# Side-chain swaps in a nanobody against a Comamonas FKBP-type isomerase

The nanobody covered a surface of the Comamonas FKBP-type peptidyl-prolyl cis-trans isomerase that combined two kinds of chemistry: a pocket of aromatic and aliphatic side chains, and a neighboring loop rich in glycine and arginine.

Target sequence: MQWASVRAFLWALPSLFLALSGTAAAEVHSNGLIFESLVQGTGPSPTASDVIKVHYRGYFPDSGKEFDSSYARNRPIEFPLGSVIACWQEGTQRMRVGGKARFTCPPSLAYGTRGSGRVIPPNATLSFDVELLGIQGR

Starting nanobody: QVQLQESGGGLVQPGGSLRLSCAASGSTFSNYDVGWYRQVPGKERELVATILVVPGTFFADSARGRFTISRGNAKNTVYLQMNNLKPEDTAVYYCWSQNVYDDGPDTWGQGTQVTVSS

Structure prediction before any mutation:
């Protein structure tokens, strides 16, 4: 009394890989800046000596807690790039006017191991959504 | 090191307003986070508001919506505008600053008295 076992070996065809390219990949830079273009601008890019006008939202990425927003005040801000943290100096120069981007700032490009008073803790990573509205005189 | 001098404190009725000023000497605030803390006798200093070099402001819950903080046109002054003052806002108000780019100690002003009483 013999049982015949039939072993069928079906090679699965490789699935069609349809990559959905609808999301821009974040750029991870060697200094730890993570830059993500959310809306590509068409205007000029700032230089280190420029005064720029932005809307922004700042938050702690690990908790999602917002610490400030110019949108909540319904008023953009203007400032010289030379007077802000290194993350903002580098990040905004990668943008073009009319664009939106997200900066994720490691502590080394922000407030480091020290933090700032009781507002920014030591070793804090900061995230910003930035809308570049203009460059003064350009 | 920056040296700080507060002014603008005083006596005010409930619902009134005061504008505190913090002036730097020997330097500007260009690379400084600047804030206001307050102290009631027998308690620790508590944060009221901070204006950061990273563009932004931060407020304690007790100040949010009633107080604003701004940098003056001169790079050596920060203002705290206090509106709708309440008796619980009575304290000594201290200006605080920290250079964002170096590890020097925090700097504190001498304080200015704010008294809110009917």
């Amino acid at each position: 009394m013999q049982w015949a076992s039939v072993r069928a070996f079906l090679w699965a065809l490789p699935s069609l890989f349809l990559a959905l390219s609808g999301t821009a990949a974040a750029e991870v830079h060697s200094n730890g800046l993570i830059f993500e273009s959310l809306v590509q601008g068409t205007g000029p890019s700032p230089t280190a000596s420029d005064v720029i006008k932005v809307h922004y939202r700042g938050y702690f990425p690990d908790s999602g807690k917002e610490f400030d927003s110019s949108y909540a005040r319904n008023r953009p801000i203007e400032f010289p790039l030379g007077s802000v943290i290194a993350c903002w100096q580098e990040g905004t120069q990668r943008m073009r006017v009319g664009g939106k981007a997200r900066f994720t700032c490691p502590p080394s490009l922000a407030y480091g191991t020290r933090g700032s008073g009781r507002v920014i803790p030591p070793n804090a990573t900061l995230s910003f959504d930035v809308e570049l509205l203009g460059i003064q005189g350009r | 090191q920056v040296q700080l001098q507060e002014s603008g404190g005083g006596l005010v009725q409930p619902g009134g307003s005061l504008r505190l000023s913090c002036a730097a000497s020997g330097s500007t605030f260009s690379n400084y986070d600047v804030g206001w803390y307050r102290q009631v006798p027998g308690k620790e200093r508590e944060l009221v508001a901070t204006i950061l070099v990273v563009p932004g402001t931060f407020f304690a819950d007790s100040a949010r919506g009633r107080f604003t903080i701004s940098r003056g046109n001169a790079k050596n002054t920060v203002y705290l505008q206090m509106n709708n003052l309440k008796p619980e806002d009575t304290a000594v108000y201290y200006c605080w600053s920290q250079n964002v780019y170096d590890d020097g100690p925090d700097t504190w002003g001498q304080g200015t008295q704010v008294t809110v009483s009917s």

All structures and effects described here were computed, with nothing measured in the laboratory. Numbering runs sequentially along each chain rather than by an antibody scheme.

At the start, the binder's CDR2 reached into the pocket around target W88, Y111 and F128, while CDR3 lay along target R114 to G117. Each variant was made from, and compared with, the best design so far, called the reference.

## V53T + D106K

V53T + D106K gave a large predicted loss. Binder V53 had rested against target V84, and binder D106 had formed a salt bridge with target R114. The variant could not be placed reliably. A hydroxyl beside a nonpolar side chain and a positive charge facing arginine were both plausible causes.

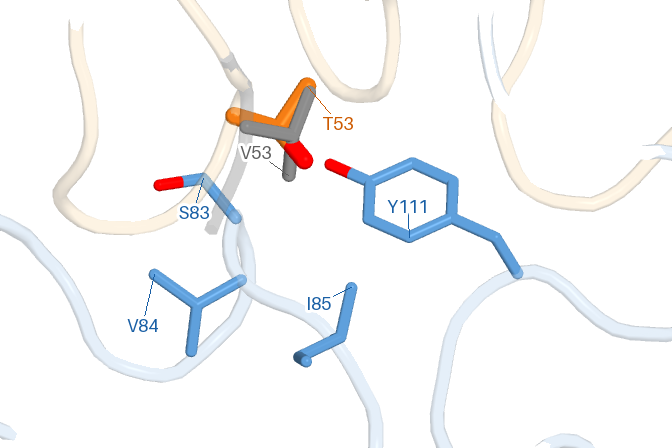
V53T is laid onto the earlier pose, with the old side chain gray, the new one orange, and target S83, V84, I85 and Y111 blue. Each close-up shows one of several predicted models, with close polar atoms joined by dashes; some don't hold up in repeat predictions, and the text doesn't count them.

## D33N + Q98R

D33N + Q98R was expected to hurt greatly. In CDR1, D33 had hydrogen-bonded to target Y111 and S116, while binder Q98 bonded to the backbone of target G115 and G117. No dependable pose emerged. Asparagine is a weaker hydrogen-bond acceptor than aspartate, and arginine adds bulk and charge, so either could have disturbed this network.

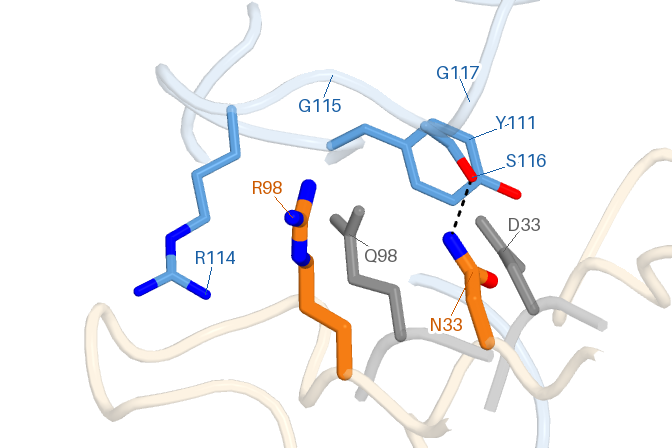
D33N and Q98R are shown with target Y111 and R114 to G117.

## F58P + D106L

A large predicted loss followed F58P + D106L. Binder F58 had lain against target F67 and V119, and binder D106 had paired with target R114; the new contacts were uncertain. Proline may have distorted the CDR2 backbone, and leucine could not form a salt bridge.

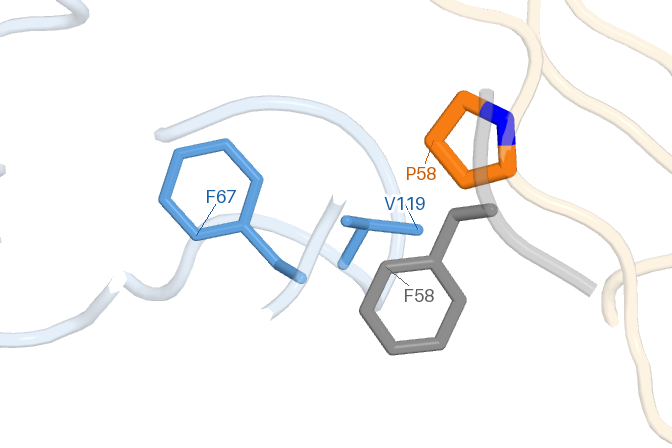
F58P is shown beside target F67 and V119.

## V54M + F58V

V54M + F58V was expected to help and became the reference. Like the valine before it, binder M54 touched target Y111 and F128, but it also reached F67 and exchanged packing against I85 for a backbone hydrogen bond. Binder V58 kept target V119 and traded F67 for D68, while binder T57 gained a hydrogen bond to target R73. The longer, flexible methionine probably fitted the aromatic pocket better, although neither swap was tested alone.

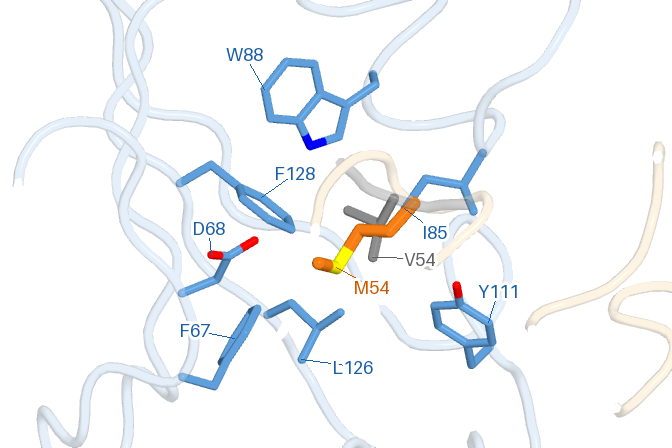
V54M is shown among target F67, I85, W88, Y111 and F128.

## T57A + Y101S

T57A + Y101S produced a large predicted loss. Binder T57 had hydrogen-bonded to target R73 and, through its backbone, to D68, whereas binder Y101 only grazed target V84. The variant's placement was unreliable. Losing the threonine hydroxyl may have mattered, as may losing a tyrosine that could support the shape of CDR3.

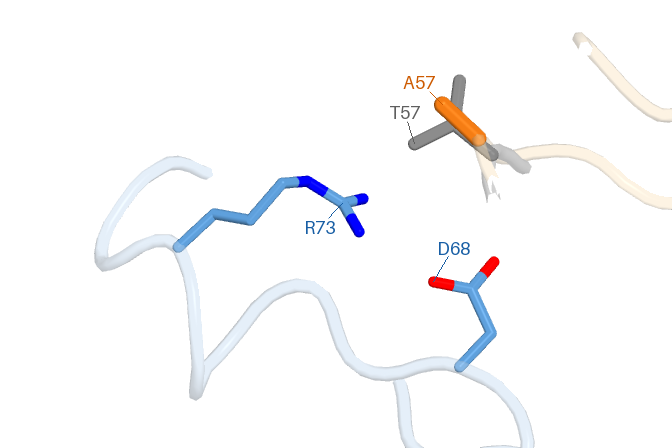
T57A is shown near target D68 and R73.

## T57M + V100Y

T57M + V100Y brought a predicted gain, and both swaps were carried forward. Binder M57 kept the backbone bond to target D68 and lay against R73, so a hydroxyl was not essential there. Binder V100 had touched only target Y111; tyrosine also reached I85 and A110 and hydrogen-bonded to the A110 backbone. A broad ring with a polar tip plausibly suited this edge of the pocket, though methionine may have shared in the gain.

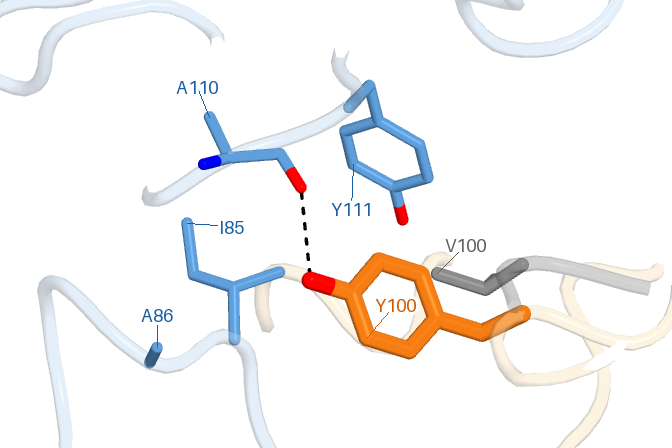
V100Y is shown with target I85, A86, A110 and Y111.

## T50I + M54F

For T50I + M54F, the predicted loss was large. Binder I50 made fuller contact with target V119 than threonine had. Binder F54 touched target I85 and F128 but gave up methionine's contacts with F67 and Y111, including the backbone bond to Y111. Binder V53 also lost a backbone bond to target I85. The rigid ring may have unseated CDR2, but a cost from I50 could not be excluded.

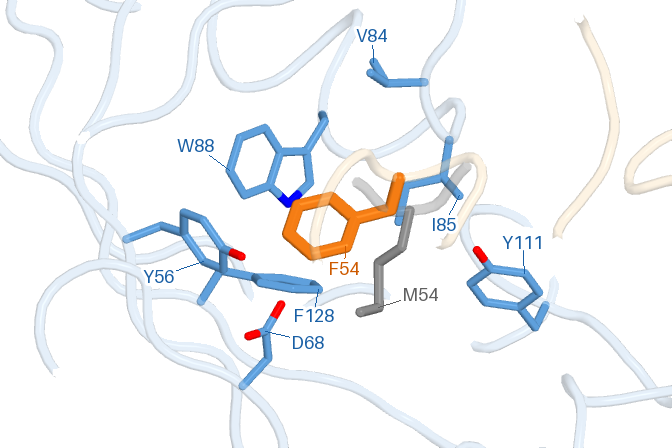
M54F is shown among target Y56, I85, W88, Y111 and F128.

## Q98R + G104S

Q98R + G104S was predicted to be roughly neutral and was not kept. Binder R98 retained the bond to the target G115 backbone and added one to that of R114, perhaps offsetting repulsion between the arginines. Binder S104 preserved glycine's backbone bond to target R114. This tolerance pointed to D33N as the likelier cause of the earlier D33N + Q98R loss.

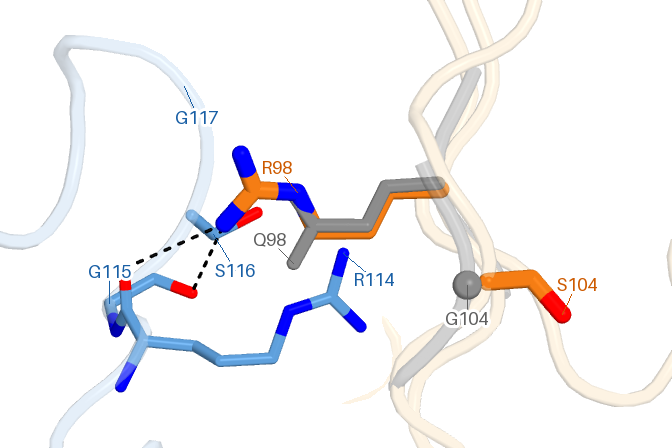
Q98R and G104S are shown along target R114 to G117.

## G56F + D102S

G56F + D102S was expected to hurt. Binder G56 had scarcely met the target, whereas phenylalanine contacted target Y56, F67, D68, W88 and F128. Binder S102 kept the backbone bond to target R114. However, binder D33 lost its hold on target Y111, and binder V53 left target V84, suggesting that filling this space displaced more useful contacts.

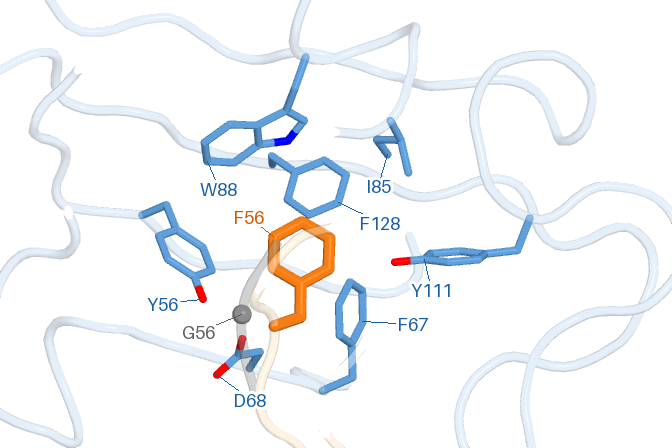
G56F is shown among target Y56, F67, D68, W88 and F128.

## G104T

G104T alone yielded a predicted gain and entered the reference. Threonine made the same backbone bond to target R114 as glycine, and binder D106 lost its salt bridge to that arginine, which was evidently dispensable here. The contacts did not explain the gain; a less flexible CDR3 was one possibility.

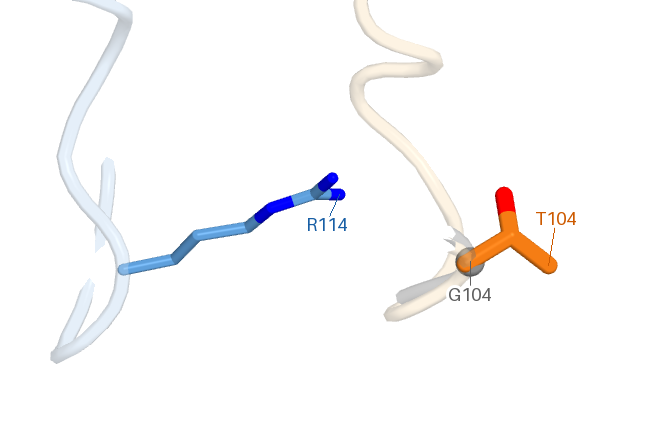
G104T is shown beside target R114.

## L52W + V58F

L52W + V58F was expected to help, and the pair was adopted. Binder L52 had touched only target I120. Tryptophan spread across target F67, D68, V119 and I120 and hydrogen-bonded to S116, while binder M54 gained contact with target I120 and a backbone bond to I85. The restored binder F58 touched target V119, as valine had. The large indole, with its hydrogen-bond donor, seemed the likelier contributor, but was not tested separately.

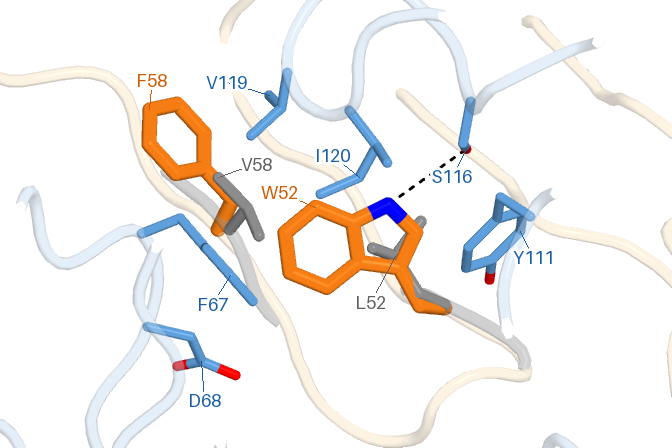
L52W and V58F are shown with target F67, D68, S116, V119 and I120.

## D33L

The single swap D33L caused a large predicted loss. Aspartate had hydrogen-bonded to target Y111 and S116, and with leucine no trustworthy pose remained. Leucine is of similar size but its side chain cannot accept hydrogen bonds. Together with the D33N variant, this suggested that the site favored a carboxylate.

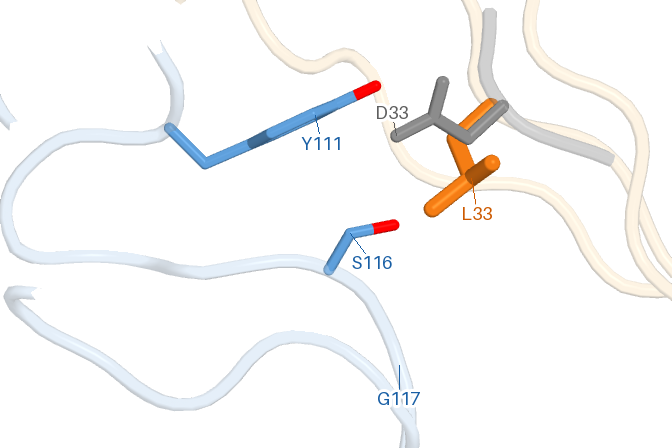
D33L is laid onto the earlier pose near target Y111, S116 and G117.

## W96S + Y100V

W96S + Y100V was expected to hurt severely. Binder W96 had covered target G117, whereas serine made no lasting contact. Binder V100 kept target Y111 but lost I85 and A110, including the hydrogen bond. Both swaps removed aromatic surface, a likely cause of the loss, and the return of the salt bridge from binder D106 to target R114 did not compensate.

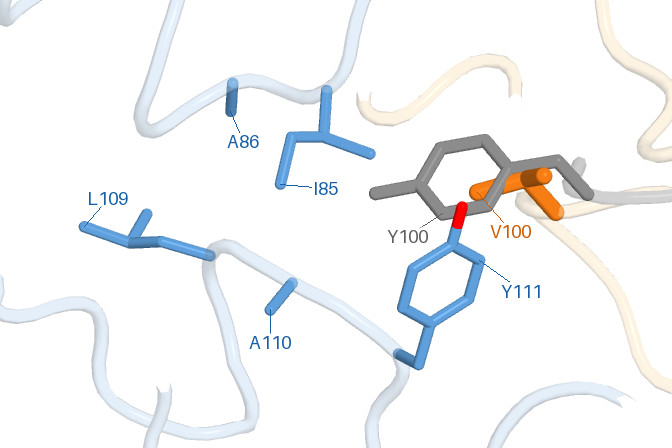
Y100V is shown with target I85, L109, A110 and Y111.

## P55H + F58T

P55H + F58T led to a large predicted loss. Binder P55 had nestled among target I77, F79, V84 and W88; histidine retained only I77. Binder T58 touched target F67 and V119 and bonded to the F67 backbone, but binder W52 lost target F67 and D68. A larger, more polar histidine probably fitted this hydrophobic recess poorly, although T58 may also have contributed.

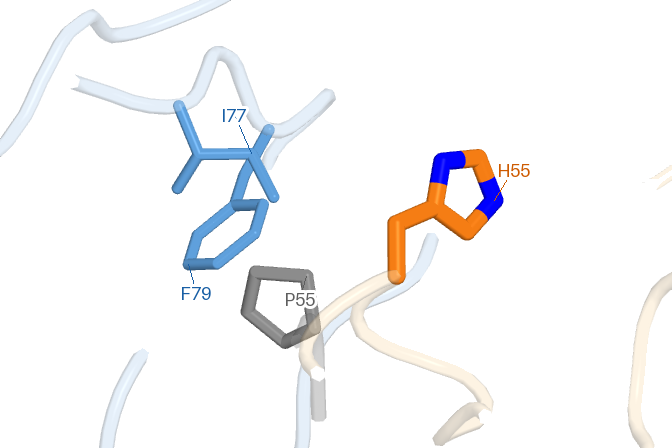
P55H is shown near target I77 and F79, with the old binder laid onto the new pose.

## V53G + M54F

With V53G + M54F came a large predicted loss. Binder V53 had touched target V84, and binder M54 had engaged target F67, I85, Y111, I120 and F128. The variant had no reliable placement. Phenylalanine at position 54 had again accompanied a loss, but glycine also removed a nonpolar side chain and may have loosened CDR2.

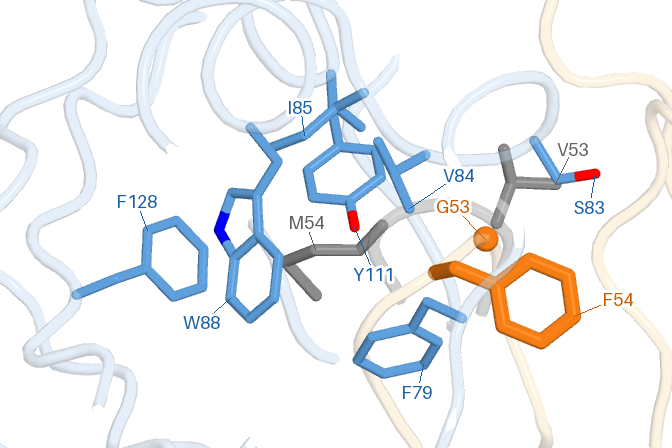
V53G and M54F are shown with target V84, I85, W88, Y111 and F128.

## V53T + D103Q

V53T + D103Q was expected to hurt. Binder T53 still touched target V84, and binder position 103 only brushed target R114 before and after. The contacts left the loss unexplained, though added polarity beside the valine or weaker attraction to the arginine was conceivable.

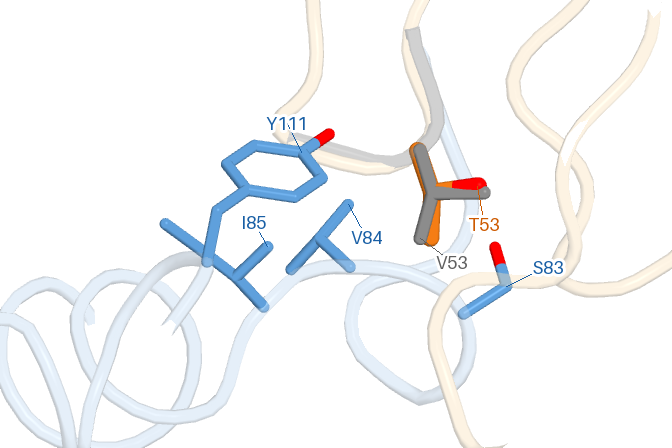
V53T is shown near target S83, V84, I85 and Y111.

## Y100N + P105L

Y100N + P105L resulted in a predicted loss. Binder N100 kept target Y111 but no longer reached I85 or A110, while binder position 105 stayed at the fringe of target R114. Binder V53 and M54 also lost contact with target V84 and I120, respectively. As with valine, a short side chain at position 100 appeared unable to span the site, although removing proline may also have altered CDR3.

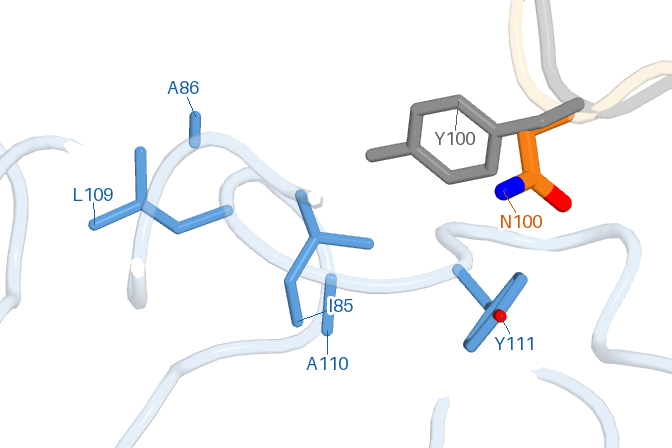
Y100N is shown with target I85, A86, A110 and Y111.

## G56S + Y101A

G56S + Y101A was expected to hurt greatly. Binder S56 pressed against target Y56 and D68, which glycine had only skimmed, and binder A101 lost tyrosine's faint contact with target G82 and V84. Binder M54 lost its backbone bond to target I85, and binder Y100 its packing against target A110. Crowding at position 56 or lost support from Y101 could each have shifted the loops.

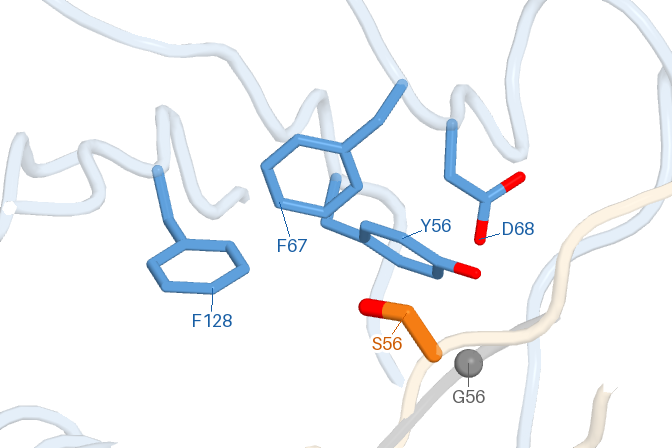
G56S is shown with target Y56, F67, D68 and F128.

## The final design and what the target favored

The best design was the reference established by L52W + V58F. It differed from the start by L52W + V54M + T57M + V100Y + G104T, with position 58 back to phenylalanine. Its interface was modelled with confidence, and the predicted gain over the start was large.

Final nanobody: QVQLQESGGGLVQPGGSLRLSCAASGSTFSNYDVGWYRQVPGKERELVATIWVMPGMFFADSARGRFTISRGNAKNTVYLQMNNLKPEDTAVYYCWSQNYYDDTPDTWGQGTQVTVSS

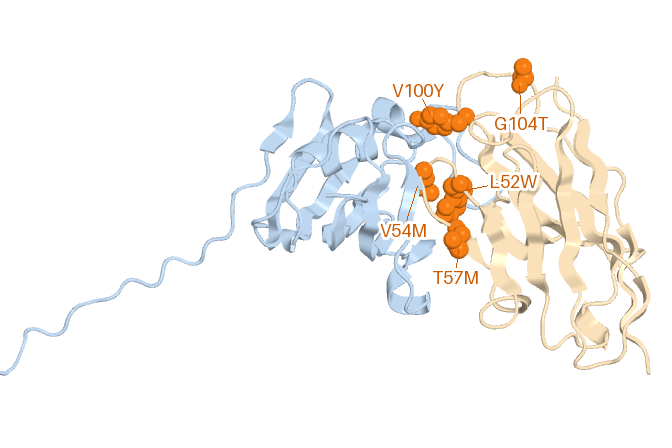
The final complex shows the target in pale blue, the binder in pale orange, and side chains that differ from the start as orange spheres.

The predictions favored a hydrophobic CDR2 shaped to the pocket. On the binder, this meant a broad W52 spanning target F67 and I120, a nonpolar V53 against target V84, a flexible M54 between target Y111 and F128, and a compact P55 beside target F79 and W88. Binder M57 and a hydrophobic residue at 58 suited the margin.

Around this core, they favored a carboxylate at binder 33 for target Y111 and S116, tyrosine at binder 100 for target I85 and A110, and probably tryptophan at binder 96 over target G117. Target R114 was held mainly by the CDR3 backbone without needing a salt bridge, and threonine was preferred to glycine at binder 104.

The clearest change to avoid was replacing binder D33 with a nonpolar residue. Predicted losses also accompanied phenylalanine at binder 54, histidine at 55, either side chain tried at 56, proline or threonine at 58, smaller residues at 100 or 101, and lysine or leucine at 106, although all of these came from paired swaps. Added contacts were not expected to help when they came at the expense of the core around target Y111.